# Side-chain requirements for a minibinder against a Streptomyces DUF6193 protein

A surface that mixes exposed tryptophans and prolines with histidines and charged residues poses a double problem: a binder must cover the nonpolar groups while finding partners for the polar groups it shields from water. The target here, a DUF6193 family natural product biosynthesis protein from Streptomyces, presents such a surface, mostly on strands and loops. All structures are computed and all binding effects are predicted from those modelled interfaces, not measured.

Target sequence: MHPEPAAPSAALDPRTYPELAPDAGDPLVGLDRIAAAEGVTLAPTRPWGHWDAAQDPLSVAVDSDRGTCVVEFERQQHAIRVRFTRPWIGDAATAANPTLHDTVALLDAWHRHLPLEDMARRWPALAVAPFALALEQGRALSYRWQEVRSLPDHTIDRNLIEAVYAAPRLRALYPLVSHGSLTFSDTPLPPHPHHFPRANPHGEHGWLVGDPRQPASAHTPAATAEAAVAALIRLLPDAGDEHGAPEGNR

Starting 93-residue minibinder: MVIEEFRRVIRELLEEDRRLREALEDYDVEEIIDRIPENKREEFEEFAREFLRYYERNKDYVPLEEFFSQPGGRYYLDRLQAELYRAEYIDGF

Backbone model:
């Protein structure tokens, strides 16, 4: 008699997952079976986890035009986790320990583009990322400004942030903060245009403001936040040159 | 410890994988890691652990130059981009 392979199996133990016994412990087969019984099309794949350590979850991926979903099955205890991801956001929502049946229903709702608010109403245990919700509801702009205005002074000068926020044309743009500098976008997520002006720290309390596509020698020093705001506004495109940010402008 | 292992693995993958180099060309990953504030470190470490588990699971079976071409690799590449984007441009690190 040969010993069992040392490598962990791609199948889950039916004592831990009795609902997968008809599927020989294979969660991909189980998801397909439940989906077929419900008239749902999922097309799950095994892009990961065909190499499962005994301690690591077994994962199944389900792609959609809304983003990739990952269903994770713990091996040592009955625990399923579903992650609904979107590009540039990460996990837009997660479901902790749904039944296999509810897993298929959640995936179906996601693939049919049911709004996250409606999904959370139908499955109260669904945890929805607040920015993902804000984006769907047309509140991404105010949400991003609330985040940036909450940043500590050592991350970005508070006088600059508040002076910029006081300017209607600048607060209508998405703020991007990096290395103490501030620039803008008209989109809530990448790709971001490169033509919006940037204010970079310059000296103890000053700014160097300009088009980031131009060398710093072409940029304007500003000794105060108010001067930096004026320089930023001067560099904005005309109001008629907007390239919409349809979700965030509501 | 998790962060130092993540740093080491990212360096290795950047040497071997063009998709990763292209995806991260706008980011200095090591600088971003060094600037993560204490109150945000645990959140980044949770992602780093998940990424390292994916790496450890697959490094002996998938050539590193193709690591991000398979669906699982693309998923973790997308998550890495999202984490770096947030750290760099939203949290201002």
């Amino acid at each position: 008699m040969h010993p069992e392979p040392a490598a962990p199996s791609a199948a889950l133990d039916p004592r831990t997952y009795p609902e997968l016994a008809p599927d020989a412990g294979d969660p991909l087969v189980g998801l397909d079976r439940i989906a077929a019984a419900e008239g749902v099309t999922l097309a799950p794949t095994r892009p990961w986890g065909h190499w499962d350590a005994a301690q690591d979850p077994l994962s199944v991926a389900v792609d959609s035009d809304r983003g990739t979903c990952v269903v994770e099955f713990e091996r040592q205890q009955h625990a399923i986790r579903v992650r609904f991801t979107r590009p540039w956001i990460g996990d837009a929502a997660t479901a902790a320990n749904p039944t296999l049946h509810d897993t298929v229903a959640l995936l179906d709702a996601w693939h049919r583009h049911l709004p996250l608010e409606d999904m959370a109403r139908r499955w109260p245990a669904l945890a929805v990322a607040p920015f993902a919700l804000a984006l769907e509801q047309g509140r991404a702009l105010s949400y991003r400004w609330q985040e940036v205005r909450s940043l500590p002074d050592h991350t970005i000068d508070r006088n600059l942030i508040e002076a910029v926020y006081a300017a209607p044309r600048l607060r209508a743009l998405y703020p991007l903060v990096s290395h103490g500098s501030l620039t803008f976008s008209d989109t809530p997520l990448p790709p971001h245009p490169h033509h919006f002006p940037r204010a970079n720290p310059h000296g103890e309390h000053g700014w160097l403001v300009g088009d980031p596509r131009q060398p710093a020698s072409a940029h304007t020093p500003a000794a105060t936040a108010e001067a930096a705001v004026a320089a930023l506004i001067r560099l904005l495109p005309d109001a008629g040159d907007e390239h919409g940010a349809p979700e965030g402008n509501r | 410890m998790v962060i130092e292992e993540f740093r080491r693995v990212i360096r290795e993958l950047l040497e071997e994988d063009r998709r990763l180099r292209e995806a991260l060309e706008d980011y200095d990953v090591e600088e971003i890691i060094d600037r993560i504030p204490e109150n945000k470190r645990e959140e980044f470490e949770e992602f780093a652990r998940e990424f390292l588990r994916y790496y450890e699971r697959n490094k002996d079976y998938v050539p590193l130059e193709e690591f991000f071409s398979q669906p699982g690799g693309r998923y973790y590449l997308d998550r890495l981009q999202a984490e770096l984007y947030r750290a760099e441009y939203i949290d201002g690190f």

Each step applies two edits to the parent, the best design so far.

## Helix 5 and the target's Trp88 loop

Step 1 changes binder Tyr54 to Phe and Tyr85 to Trp, and the predicted verdict on binding is neutral. Phe54, in helix 4, gains contact with target Trp48. In helix 5, Trp85 still touches target Trp88 and Pro190, but trades a hydrogen bond with His192 for packing against Phe131, Arg144 and Leu189. Gains and losses may cancel, and the parent stays.

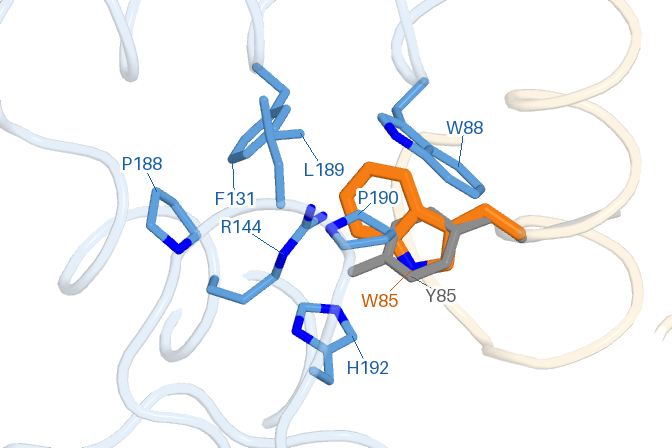
Binder Tyr85 to Trp, with the old side chain gray, the new one orange, and target residues including Trp88, Arg144, Pro190 and His192 blue. The close-ups each come from a single predicted structure, whose polar contacts are dashed; only those that persist from model to model count as bonds in the text.

In step 2, with binder Gln70 to Met and Gln81 to Leu, modelled binding holds steady. Met70 reaches from a loop to target Trp48, while Leu81 rests against target Trp88 as the glutamine does. The added nonpolar surface brings no evident benefit, and neither edit is kept.

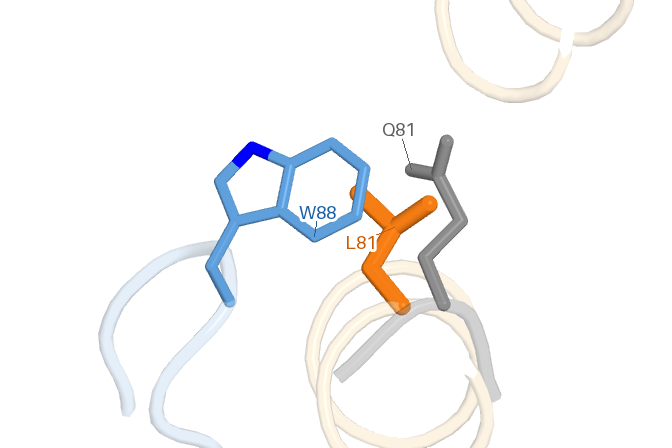
Binder Gln81 to Leu beside target Trp88.

Step 3 changes binder Ala23 to Gly and Val62 to Ile, and affinity is estimated to be far higher than the parent's. Gly23, in helix 2, only grazes target Trp88, and loop residue Ile62 makes no lasting contact.

The clearer gains lie in helix 5: binder Asp78 now hydrogen-bonds to target Thr85, and binder Gln81 meets target Pro87 and hydrogen-bonds to the Trp88 backbone. Binder Arg86 also leaves the like-charged target Arg144, though it loses a salt bridge to target Glu147. Removing a methyl group may let the binder settle differently, but neither edit can be credited alone. Both are carried forward.

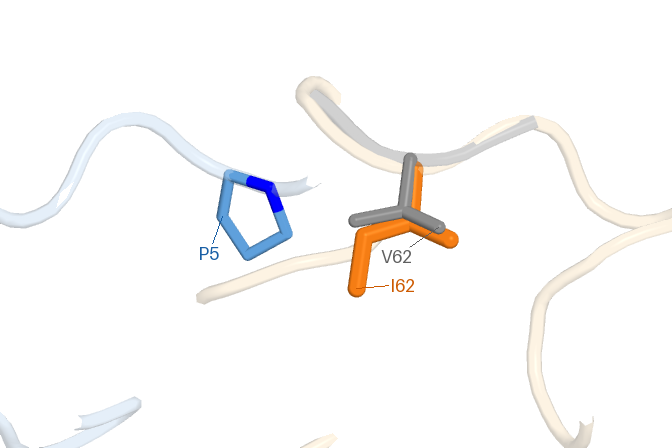
Binder Val62 to Ile with target Pro5, the old binder laid onto the new pose.

In step 4, binder Tyr85 to Gln and Ile90 to Leu leave predicted binding severely impaired. Gln85 retains target Pro190 but loses Trp88 and His192. Leu90, in the terminal loop, forms a backbone hydrogen bond with target Val177, so the missing aromatic ring seems the likelier cause. The parent is retained.

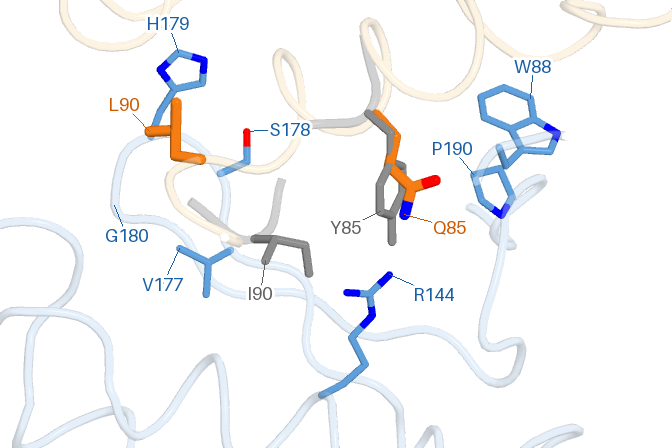
Binder Tyr85 to Gln and Ile90 to Leu among target residues including Trp88, Val177 and Pro190.

## The target's strands and their rim

Step 5, binder Tyr75 to Phe with Gln81 to Leu, is predicted to be strongly detrimental. Phe75 stays on the target's strands but loses its hydrogen bond to Arg83 and its contact with Thr68. Leu81 gives up target Pro87 and the bond to the Trp88 backbone. That bond is absent from the parent of step 2, which may explain why leucine is tolerated there. The pair is discarded.

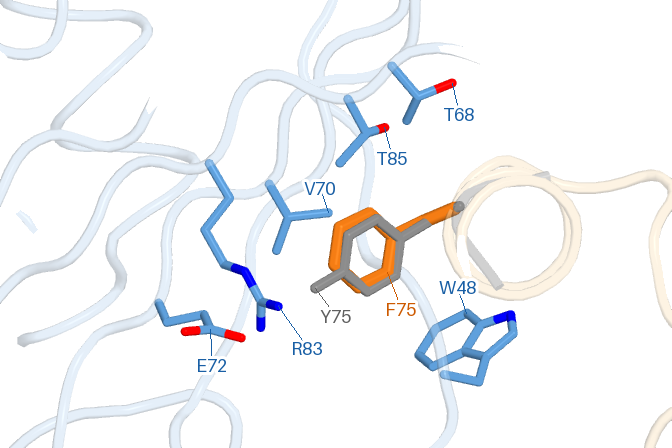
Binder Tyr75 to Phe with target residues including Thr68, Val70, Arg83 and Thr85.

Against the parent, the step 6 variant, binder Glu30 to Asp with Phe93 to Gln, is expected to bind more tightly. Neither Asp30 in helix 3 nor the terminal Gln93 holds a target contact, and Phe93 only brushes target His154 and Thr155. Elsewhere, binder Pro37, Tyr89 and Ile90 gain packing against target His179, His192 and Thr155, respectively. The benefit appears indirect, and this variant becomes the parent.

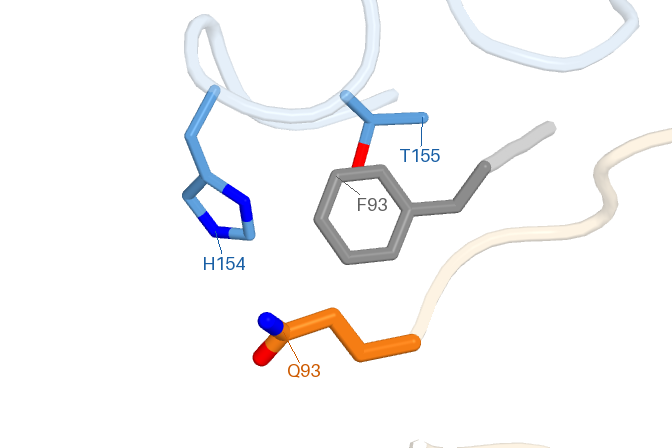
Binder Phe93 to Gln with target His154 and Thr155, the old binder laid onto the new pose.

For step 7, binder Glu66 to Gln and Pro71 to Ile, the computed verdict is neutral. Loop position 66 has no stable contact either way. Early in helix 5, Ile71 keeps target Thr45 and adds Ala61, Val62, Asp63 and Thr68. The contacts do not explain why this wider footprint gains nothing, and the parent stands.

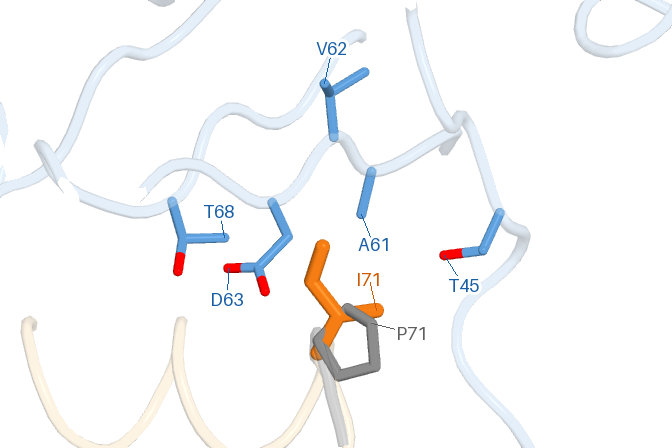
Binder Pro71 to Ile with target Thr45, Ala61, Val62, Asp63 and Thr68.

## The loops flanking the strands

In step 8, with binder Gly23 to Met and Asn58 to Tyr, predicted binding deteriorates sharply. Position 23 still skims target Trp88, and position 58 in helix 4 still lies against target Trp48. However, binder Arg57 loses its salt bridge to target Asp56, and binder Pro37 and Tyr75 lose target His179 and Thr68. The added bulk may shift the binder, and neither edit is kept.

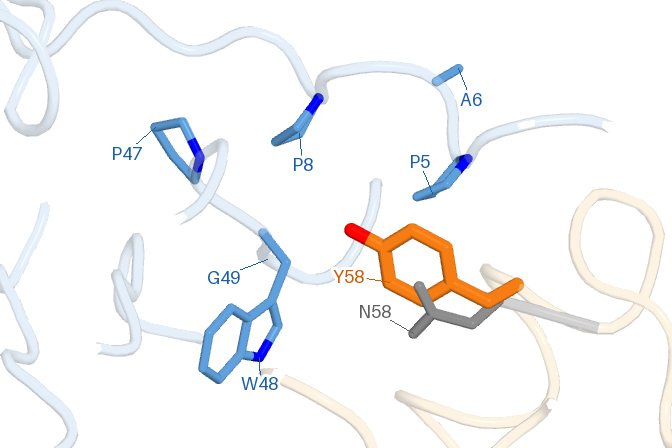
Binder Asn58 to Tyr with target residues including Pro47, Trp48 and Gly49.

Step 9 changes binder Asp26 to Leu and Tyr85 to Leu, giving an estimated affinity far below the parent's. Loop residue 26 exchanges a hydrogen bond to target His194 for contact with Pro191. Leu85 keeps target Trp88 and Pro190 but cannot bond to His192. Since Trp85 also lacks that bond yet is tolerated in step 1, aromatic surface may matter more than the hydroxyl. The parent remains.

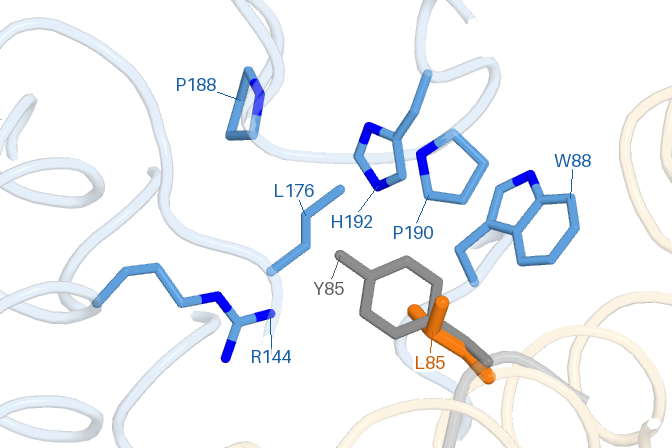
Binder Tyr85 to Leu with target residues including Trp88, Pro190 and His192.

In step 10, binder Gly23 to Tyr and Arg53 to Asp leave modelled binding greatly impaired. The helix 4 salt bridge from Arg53 to target Asp56 gives way to two neighbouring negative charges. Tyr23 hardly reaches target Trp88, while binder Asp78 loses its hold on target Thr85 and Arg86. Repulsion and displacement are both plausible, and the edits are dropped.

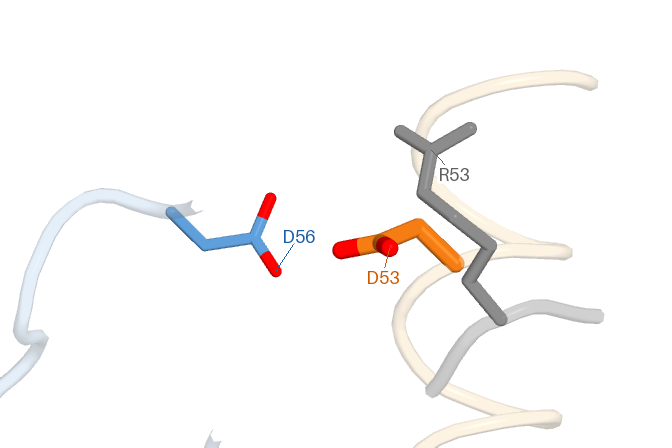
Binder Arg53 to Asp beside target Asp56.

Step 11, binder Pro37 to Ala with Gln81 to Val, is highly detrimental to computed binding. Loop residue 37 no longer touches target His179. Val81 still meets target Trp88, but loses Pro87 and has no side-chain amide for the hydrogen bond to the backbone. Either loss could contribute, and the parent is kept.

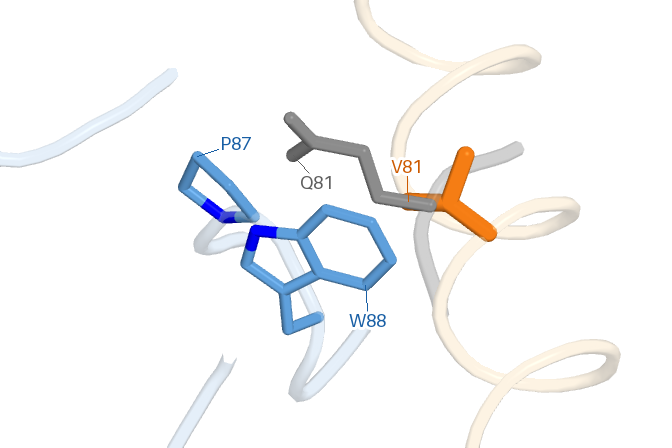
Binder Gln81 to Val beside target Pro87 and Trp88.

The step 12 variant, binder Asn58 to Ile with Gly72 to Val, is predicted to bind about as well as the parent. Ile58 preserves contact with target Trp48, and Val72 in helix 5 reaches target Pro47. Two hydrogen bonds involving backbone appear elsewhere, perhaps offsetting the loss of binder Arg53's salt bridge. Neither edit is adopted.

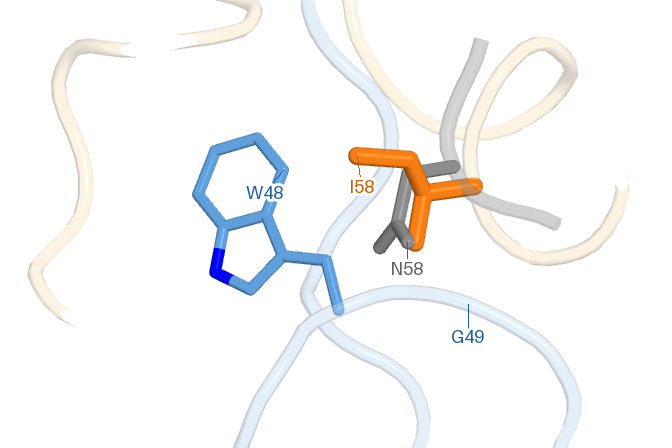
Binder Asn58 to Ile beside target Trp48 and Gly49.

For step 13, binder Tyr27 to Phe and Tyr61 to Arg, the predicted verdict is neutral. Both lie in loops. Phe27 covers target Trp88 and Pro190 as tyrosine does, suggesting that the ring suffices. Arg61 loses target Pro5 and His50 at little apparent cost, and the parent stays.

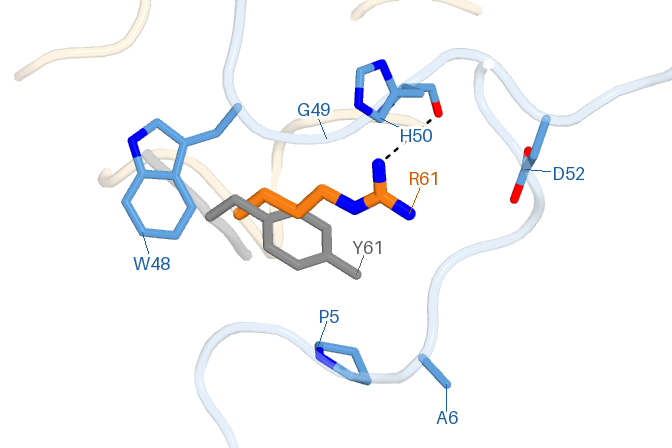
Binder Tyr61 to Arg with target residues including Pro5, His50 and Asp52.

In step 14, with binder Gln81 to Leu and Tyr89 to Phe, expected binding deteriorates steeply. Leu81 again loses target Pro87 and the bond to the Trp88 backbone. Loop residue Phe89 retains target Leu176 and Ser178 but loses His192. Every replacement of Gln81 since its bond formed accompanies a large decline, which implicates the amide without isolating it. These edits are discarded.

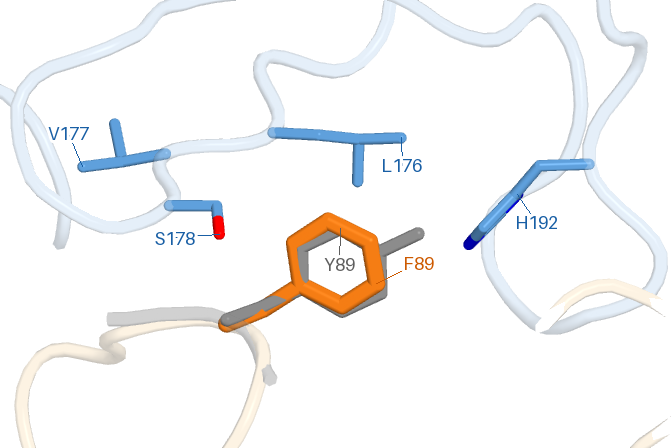
Binder Tyr89 to Phe with target Leu176, Val177, Ser178 and His192.

## The interface as a whole

The best design is that of step 6, carrying Ala23 to Gly, Glu30 to Asp, Val62 to Ile and Phe93 to Gln. Its interface is confidently modelled, and its predicted binding is far better than the starting design's.

Final sequence: MVIEEFRRVIRELLEEDRRLREGLEDYDVDEIIDRIPENKREEFEEFAREFLRYYERNKDYIPLEEFFSQPGGRYYLDRLQAELYRAEYIDGQ

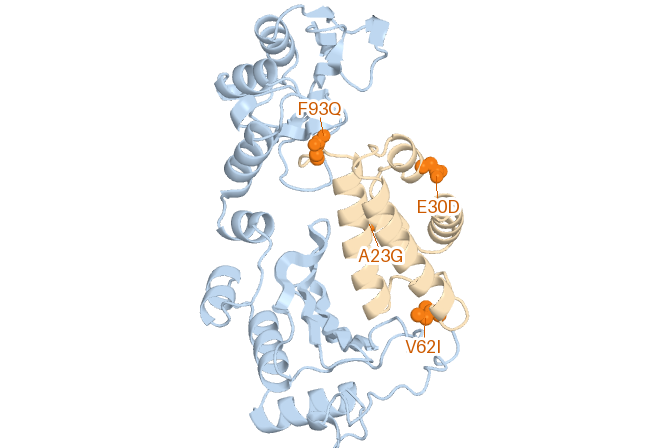
The final complex, with the target pale blue, the binder pale orange, and side chains that differ from the start as orange spheres.

The predictions favor an interface carried by binder helix 5: Tyr75 hydrogen-bonded to target Arg83, Asp78 to target Thr85, Gln81 to the target's Trp88 backbone, and an aromatic residue at position 85 against target Trp88 and Pro190. Around this core they favor a ring at binder position 27, Asp26 near target His194, Pro37 on target His179, Tyr89 reaching target His192, and arginines at binder positions 53 and 57 facing target Asp56.

Because all edits are paired, these preferences remain inferences. The models disfavor bulk at binder position 23, negative charge at 53, nonaromatic residues at 85, and nonpolar replacements for the hydrogen-bonded Tyr75 and Gln81. Extra hydrophobic contact around target Thr45 and Trp48 brings no clear predicted gain.